User: The target is an SH3 domain-containing protein from Bacilli: MQLKVVENHDGEGIFPTFKKGTLVQEPTPCSHYAHWVSVTIDGHSTYISEDYIDGELLNCDYNPTELITKKGEKVQLLLAVYEWALVKNELGAVGWLPFAKLTSCQA

The starting binder is an antibody Fv: VH: QVQLVQSGAEVKKPGASVKVSCKASGYTFTDYFMNWVRQAPGQGLEWMGEINLDDGDTYYDEKFQGRVTMTRDTSISTAYMELSRLRSDDTAVYYCARRSSKYLFDDSYWGQGTTVTVSS VL: DIQMTQSPSFLSASVGDRVTITCRASQSIFEFLAWYQQKPEKAPKRLIYKADTLESGVPSRFSGSGSGTEFTLTISSLQPEDFATYYCQQLFVGRWTFGQGTKLEIK

Predicted structure:
Amino acid sequence: MQLKVVENHDGEGIFPTFKKGTLVQEPTPCSHYAHWVSVTIDGHSTYISEDYIDGELLNCDYNPTELITKKGEKVQLLLAVYEWALVKNELGAVGWLPFAKLTSCQA
Amino acid sequence: QVQLVQSGAEVKKPGASVKVSCKASGYTFTDYFMNWVRQAPGQGLEWMGEINLDDGDTYYDEKFQGRVTMTRDTSISTAYMELSRLRSDDTAVYYCARRSSKYLFDDSYWGQGTTVTVSS
Amino acid sequence: DIQMTQSPSFLSASVGDRVTITCRASQSIFEFLAWYQQKPEKAPKRLIYKADTLESGVPSRFSGSGSGTEFTLTISSLQPEDFATYYCQQLFVGRWTFGQGTKLEIK
Repeated sequence: MQLKVVENHDGEGIFPTFKKGTLVQEPTPCSHYAHWVSVTIDGHSTYISEDYIDGELLNCDYNPTELITKKGEKVQLLLAVYEWALVKNELGAVGWLPFAKLTSCQA
Repeated sequence: QVQLVQSGAEVKKPGASVKVSCKASGYTFTDYFMNWVRQAPGQGLEWMGEINLDDGDTYYDEKFQGRVTMTRDTSISTAYMELSRLRSDDTAVYYCARRSSKYLFDDSYWGQGTTVTVSS
Repeated sequence: DIQMTQSPSFLSASVGDRVTITCRASQSIFEFLAWYQQKPEKAPKRLIYKADTLESGVPSRFSGSGSGTEFTLTISSLQPEDFATYYCQQLFVGRWTFGQGTKLEIK
């Protein structure tokens, strides 16, 4: 599914891919995004869906990098996790965007 | 208190235009989009389009493309919807409703509605 | 465009009855669905968001369920104030699409 960005997005920087089984520390509920928590993983402060945590461990490989985008850019939807979309831009870069900043590409 | 207060009822002849206003208060106007939804008598809700209140960009439903113009005046926190070349089947209640540019499931606020009657 | 098909269009029921209204999306909208109640000459009032989450102040006799393409609104025991028209709304990809509505009347 192709989508279009309706608001600029400036991510929180670039993160490594954390491996399944990595310890997830200090989970704190996110006030604006249900089912997302603020965490520390391998010394990095970031956000993750509760769906990716089993006990205190990642249940899958996870890269929290948000995609830096400008209004009008087109992206391909790869995965939907609550109010966040994992997307791929036309240059092949992959990252997260909030659905509130996305609209359908009208033909 | 968030409020959306719309302009009063209008009676128009076919071929005329109508401009409905929606004045917002109680929040930062330019952090939102404004949606316009209409409802003909005895009919369902019909989305007309939305406007980004920060930059004025508009996204119209195909049915209204070419007849609808959505604008805003940020100095008075007011959104406008103008519908031209009116027909009798444009008789409806017209609502404004905001949406967050950040959160899909932000609080729901609708204007009280503006009745537009198009008759010969 | 995403189409929303609501059924039934009309429902006659008595106080105390359990009713179910269904909504089908032409493609997956995940959980990005809301339910509205509208009484004559009033603006629609949102009852449920995220498919299953009740708005503050909405009675617990209202419930929502579903994800993907199939969604239901259930009223477990109708009260006199529940006779109204009900709409589903998708908000997955920027534009709003409403179902055609279900008018719930006194039998």

Where does it sit?

Expert: All structures and outcomes here are computed predictions, with no experimental testing behind them. H: and L: mark the antibody's heavy and light chains, each numbered sequentially, and unprefixed residues are the target's.

The light chain covers a largely hydrophobic surface including Met1, Ala80, Tyr82 and Phe99. CDR-H3 meets His32, Tyr33, Glu83 and Ala100, while the other heavy loops reach Val6, Glu7 and Lys71.

User: What does L:F32L do?

Expert: L:Phe32 in CDR-L1 rests against Tyr82, Glu83 and Phe99. Leucine is predicted to improve binding, and this mutant becomes the baseline for comparison. It keeps only the Phe99 contact, and H:Lys102 loses a backbone hydrogen bond to Tyr33, but L:Lys50 now meets Tyr82 and Glu83 and hydrogen-bonds to the Ala34 backbone. Removing the ring may make room for that lysine.

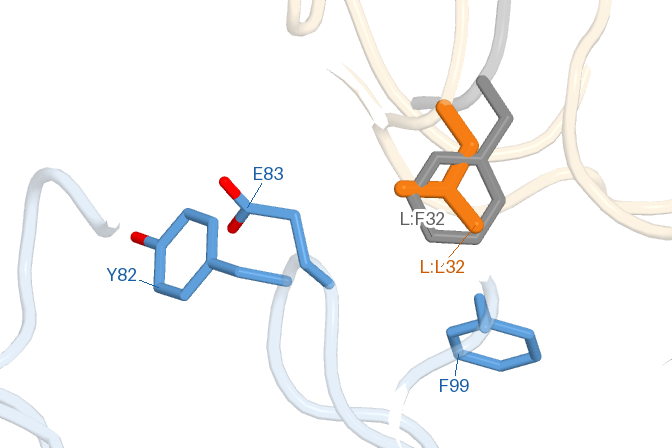
L:F32L, with the old side chain gray, the new one orange, and target Tyr82, Glu83 and Phe99 blue. Throughout, dashed lines are the polar contacts of just the one model drawn; the discussion ignores those that don't recur across predictions.

User: And L:F30Y+L:F92L?

Expert: L:Phe30 touches Leu77 and Ala80, while L:Phe92 in CDR-L3 touches Met1, Leu77 and Phe99. Predicted affinity rises, so both mutations join the baseline. The tyrosine lies on Leu79 and Ala80, the leucine on Met1 and Phe99. H:Trp47 and H:Tyr59 gain Cys105, and L:Val93 trades a hydrogen bond to Thr103 for contact with Met1. The antibody may settle more snugly, though neither mutation can be credited alone.

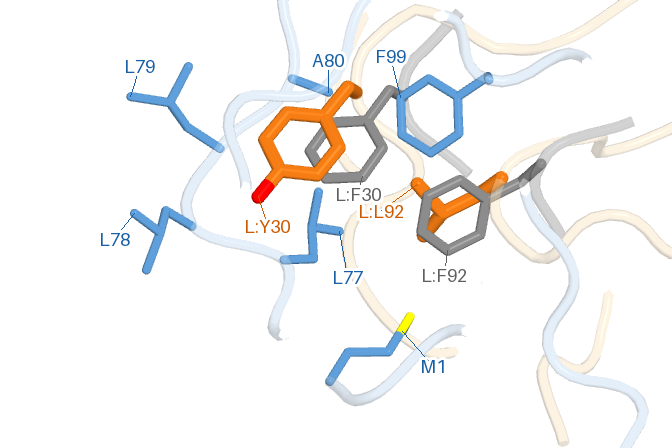
L:F30Y+L:F92L with target Met1, Leu77, Leu79, Ala80 and Phe99.

User: What about H:L104V?

Expert: H:Leu104 in CDR-H3 sits against Phe99 and Ala100. Valine is predicted to be deleterious, and the baseline stands. Both contacts persist, but L:Lys50 loses Tyr82. A shorter side chain that branches next to the backbone may fill this space less well.

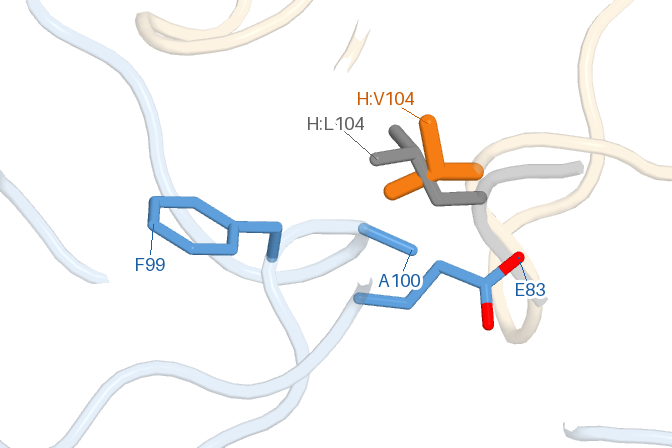
H:L104V beside target Glu83, Phe99 and Ala100.

User: How does L:G94I fare?

Expert: L:Gly94 in CDR-L3 only grazes Leu102 and Thr103. Predicted affinity falls sharply, so glycine stays. Isoleucine contacts Thr103, but H:Trp47 and H:Tyr59 lose Cys105, and L:Tyr30 loses Leu79. The loop probably needs glycine's small size or backbone freedom, with added bulk displacing contacts elsewhere.

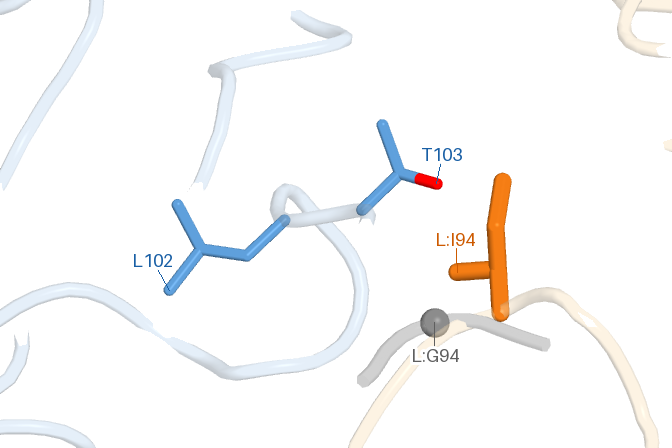
L:G94I beside target Leu102 and Thr103.

User: What happens with H:Y103R?

Expert: H:Tyr103 in CDR-H3 leans on His32 and Tyr33. The mutation is predicted to be neutral and is not carried forward. Arginine retains only Tyr33. Its long chain and flat guanidinium group may stand in for the ring, suggesting that an aromatic residue is not essential here.

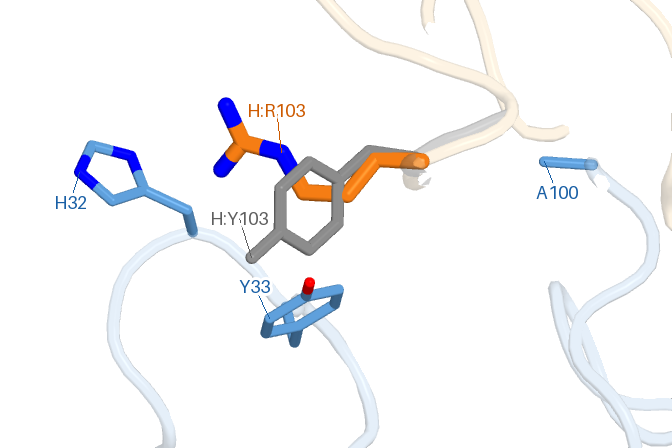
H:Y103R with target His32, Tyr33 and Ala100.

User: And H:L104Y?

Expert: The baseline's leucine contacts Phe99 and Ala100. With tyrosine, predicted affinity is about unchanged, so leucine remains. The ring keeps both partners, while H:Asn52 loses its hydrogen bond to Glu7. Taken with valine, this suggests the position tolerates extra bulk more readily than a short, branched side chain.

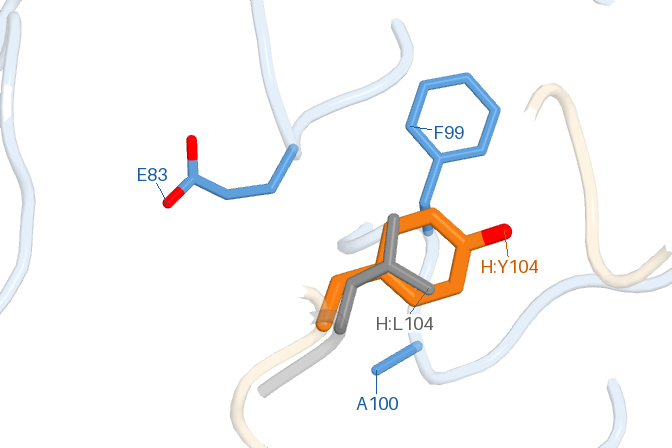
H:L104Y with target Glu83, Phe99 and Ala100.

User: What comes of L:Y30F+L:L92T?

Expert: L:Tyr30 covers Leu79 and Ala80, and L:Leu92 covers Met1 and Phe99. The pair is predicted to impair binding severely and is dropped. Phenylalanine meets Ala80 and Tyr82, but threonine finds no lasting partner. L:Leu32 gains Glu83, while H:Phe105 loses it, L:Lys50 loses Tyr82 and L:Val93 loses Met1. A small polar residue likely suits the hydrophobic Met1 and Phe99 patch poorly, although the two mutations' effects cannot be separated.

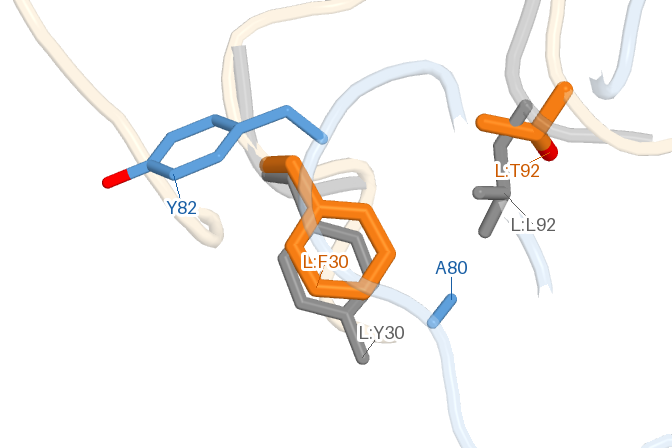
L:Y30F+L:L92T near target Ala80 and Tyr82, with the old binder laid onto the new pose.

User: What about H:R99E?

Expert: H:Arg99 in CDR-H3 hydrogen-bonds to the backbone of Ala100. Glutamate is predicted to be strongly deleterious, and arginine is kept. The mutant cannot be placed reliably on the target, so its contacts are unknown. Glutamate reverses the charge and cannot donate a hydrogen bond to a backbone carbonyl, which plausibly removes an anchor.

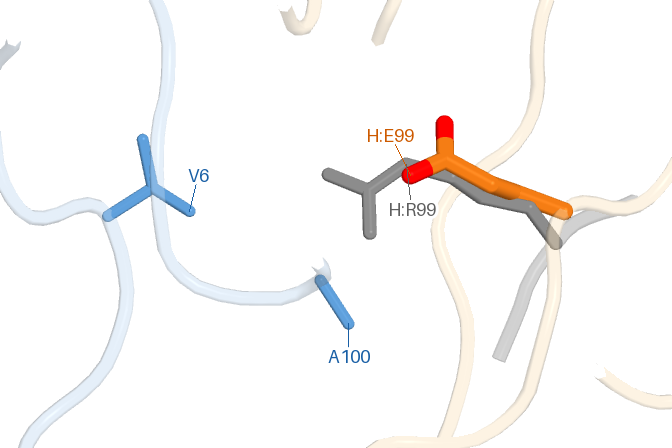
H:R99E laid onto the earlier design's pose, near target Val6 and Ala100.

User: How does L:L32M compare?

Expert: In the current baseline, L:Leu32 touches both Tyr82 and Phe99. Methionine is predicted to diminish binding, so leucine stays. The partners are the same, leaving the result unexplained by contacts. Compact leucine may simply fit better than either flexible methionine or bulky phenylalanine.

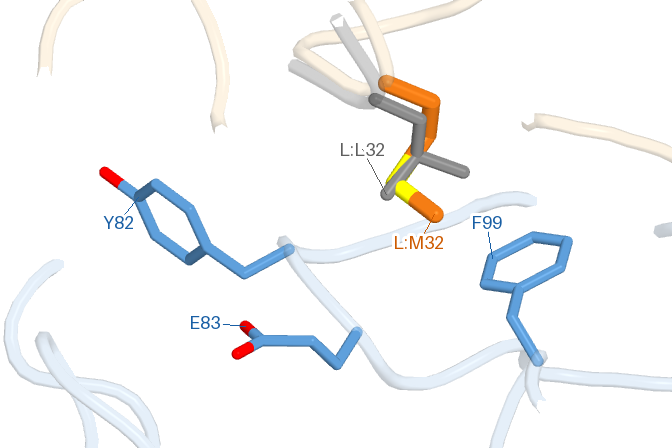
L:L32M beside target Tyr82, Glu83 and Phe99.

User: And H:F105N?

Expert: H:Phe105 in CDR-H3 lies against Glu83. Predicted affinity falls steeply, and the baseline is retained. No dependable arrangement of the complex emerges. The ring presumably supplies a broad packing surface, or supports the loop's shape, in a way that small, polar asparagine cannot.

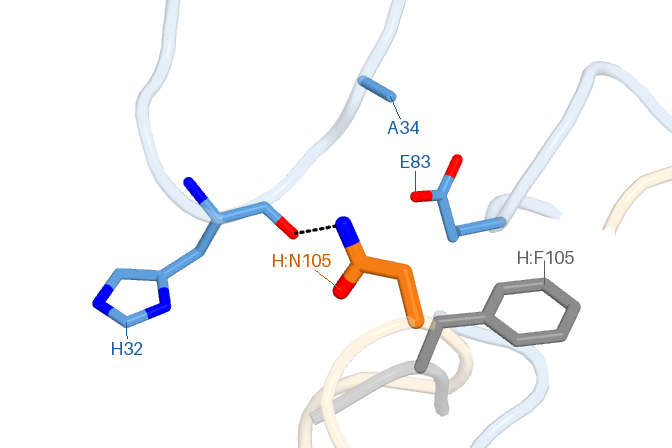
H:F105N with target His32, Ala34 and Glu83.

User: What does H:D57T do?

Expert: H:Asp57 in CDR-H2 forms a salt bridge with Lys71. Threonine is predicted to impair binding greatly and is not adopted. The mutant's placement is too uncertain to read contacts from. Losing the negative charge is the likely cause, even though H:Asp55, the lysine's other partner, is still present.

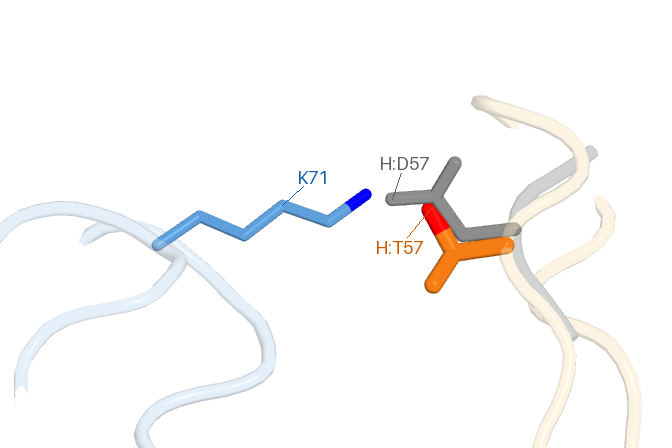
H:D57T laid onto the earlier design's pose, beside target Lys71.

User: What about H:K102E+H:L104V?

Expert: H:Lys102 in CDR-H3 just brushes Tyr33 and Ala100, while H:Leu104 rests on Phe99 and Ala100. Together the mutations are predicted to be deleterious, and neither is kept. Glutamate makes only glancing contacts, valine touches Glu83, Phe99 and Ala100, and L:Arg95 loses Cys105. Valine alone already lowers predicted affinity, so it may account for this result, leaving the charge reversal's role unclear.

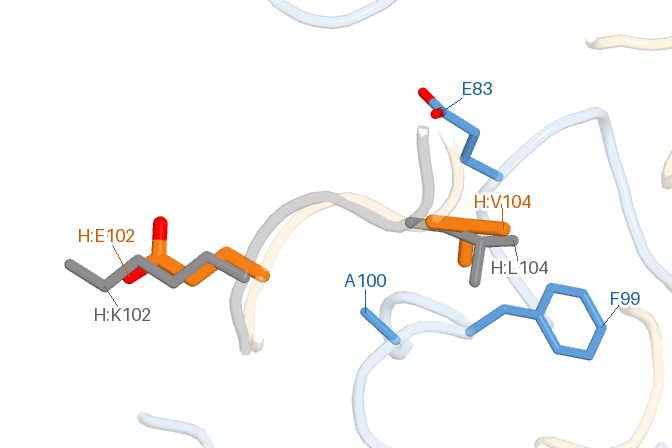
H:K102E+H:L104V with target Glu83, Phe99 and Ala100.

User: And H:Y103Q+L:L92I?

Expert: The tyrosine contacts His32 and Tyr33, and the leucine Met1 and Phe99. Predicted affinity falls, leaving the baseline in place. Glutamine hydrogen-bonds to Tyr33 but gives up His32, and isoleucine holds only Phe99. H:Phe105 also loses Glu83, and L:Arg95 loses Cys105. The new hydrogen bond apparently fails to offset the lost packing, though either mutation could be responsible.

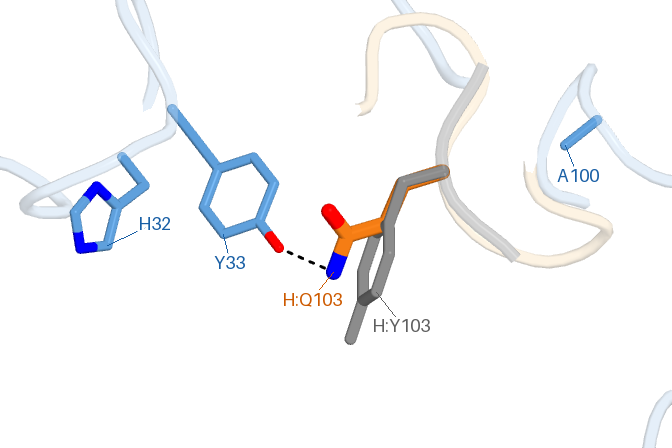
The H:Y103Q mutation with target His32, Tyr33 and Ala100.

User: How does H:Y103T+L:T53F fare?

Expert: H:Tyr103 sits on His32 and Tyr33, while L:Thr53 in CDR-L2 scarcely reaches His35. This mutant is predicted to diminish binding and is set aside. The new phenylalanine lies against Ala34 and His35, while the new threonine keeps only Tyr33. Threonine may cover too little surface compared with tyrosine or arginine, but a cost from the added ring cannot be excluded.

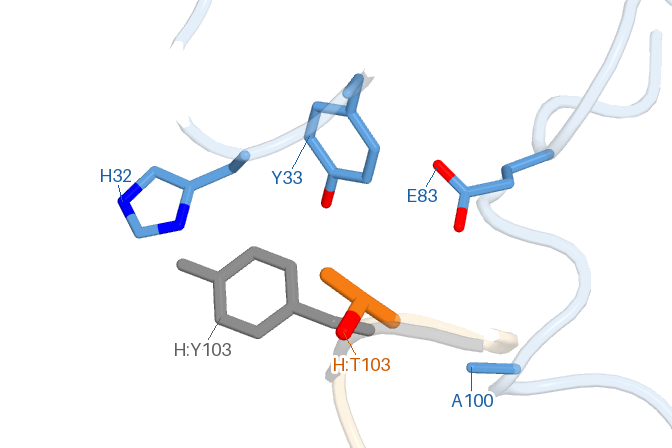
The H:Y103T mutation with target His32, Tyr33, Glu83 and Ala100.

User: What happens with H:Y59W?

Expert: H:Tyr59 in CDR-H2 spans Val6, Thr103 and Cys105. Tryptophan is predicted to impair binding, so tyrosine remains. The larger ring keeps Val6 and Thr103 but loses Cys105, and H:Phe105 parts from Glu83. Its bulk may nudge the heavy chain out of position.

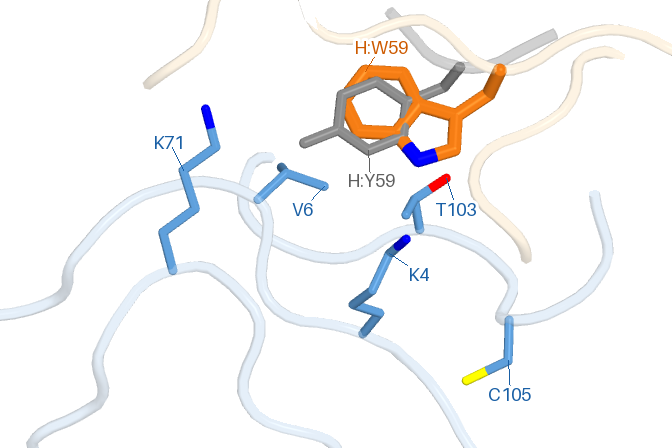
H:Y59W among target Lys4, Val6, Lys71, Thr103 and Cys105.

User: And L:E31Q?

Expert: L:Glu31 in CDR-L1 touches Tyr82, hydrogen-bonds to its backbone and lies near Asp51. Glutamine is predicted to boost binding and enters the baseline. It preserves both interactions with Tyr82. Being similar in shape but uncharged, it probably relieves repulsion from Asp51.

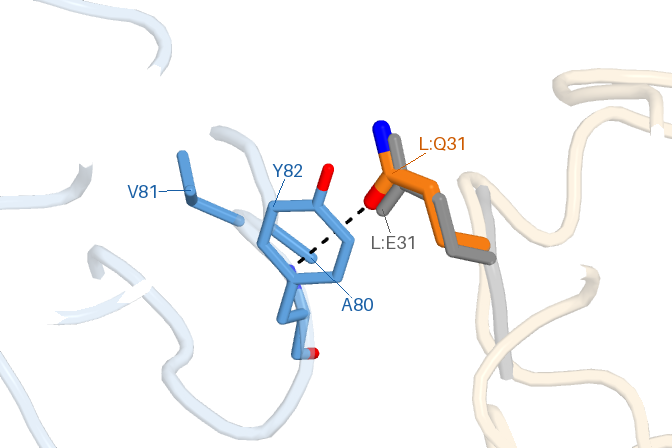
L:E31Q beside target Ala80, Val81 and Tyr82.

User: Which design ranks highest overall?

Expert: The one carrying L:F30Y+L:E31Q+L:F32L+L:F92L: VH: QVQLVQSGAEVKKPGASVKVSCKASGYTFTDYFMNWVRQAPGQGLEWMGEINLDDGDTYYDEKFQGRVTMTRDTSISTAYMELSRLRSDDTAVYYCARRSSKYLFDDSYWGQGTTVTVSS VL: DIQMTQSPSFLSASVGDRVTITCRASQSIYQLLAWYQQKPEKAPKRLIYKADTLESGVPSRFSGSGSGTEFTLTISSLQPEDFATYYCQQLLVGRWTFGQGTKLEIK

Its predicted affinity is far above the starting design's, and its interface is modelled with moderate confidence.

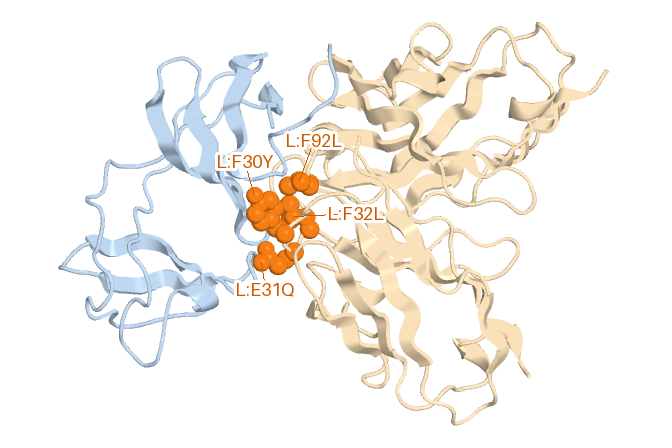
The whole final complex, with the target pale blue, the binder pale orange and side chains that differ from the start as orange spheres.

User: What does this target want from a binder?

Expert: On the heavy chain, the predictions favor H:Arg99 bonding to the Ala100 backbone, acidic H:Asp57 paired with Lys71, and the H:Phe105 ring against Glu83. Tyrosine suits H:59 better than tryptophan. There is some latitude at H:103, which takes tyrosine or arginine, and at H:104, which takes leucine or tyrosine.

On the light chain, they favor leucine at L:32 beside Tyr82 and Phe99, neutral glutamine at L:31 near Asp51, and the combination of L:Tyr30 on Leu79 and Ala80 with L:Leu92 on Met1 and Phe99.

They argue against removing the charged anchors, putting a small polar residue at H:105, shortening H:104 to valine or adding bulk at L:Gly94, where a new local contact comes with lost packing elsewhere.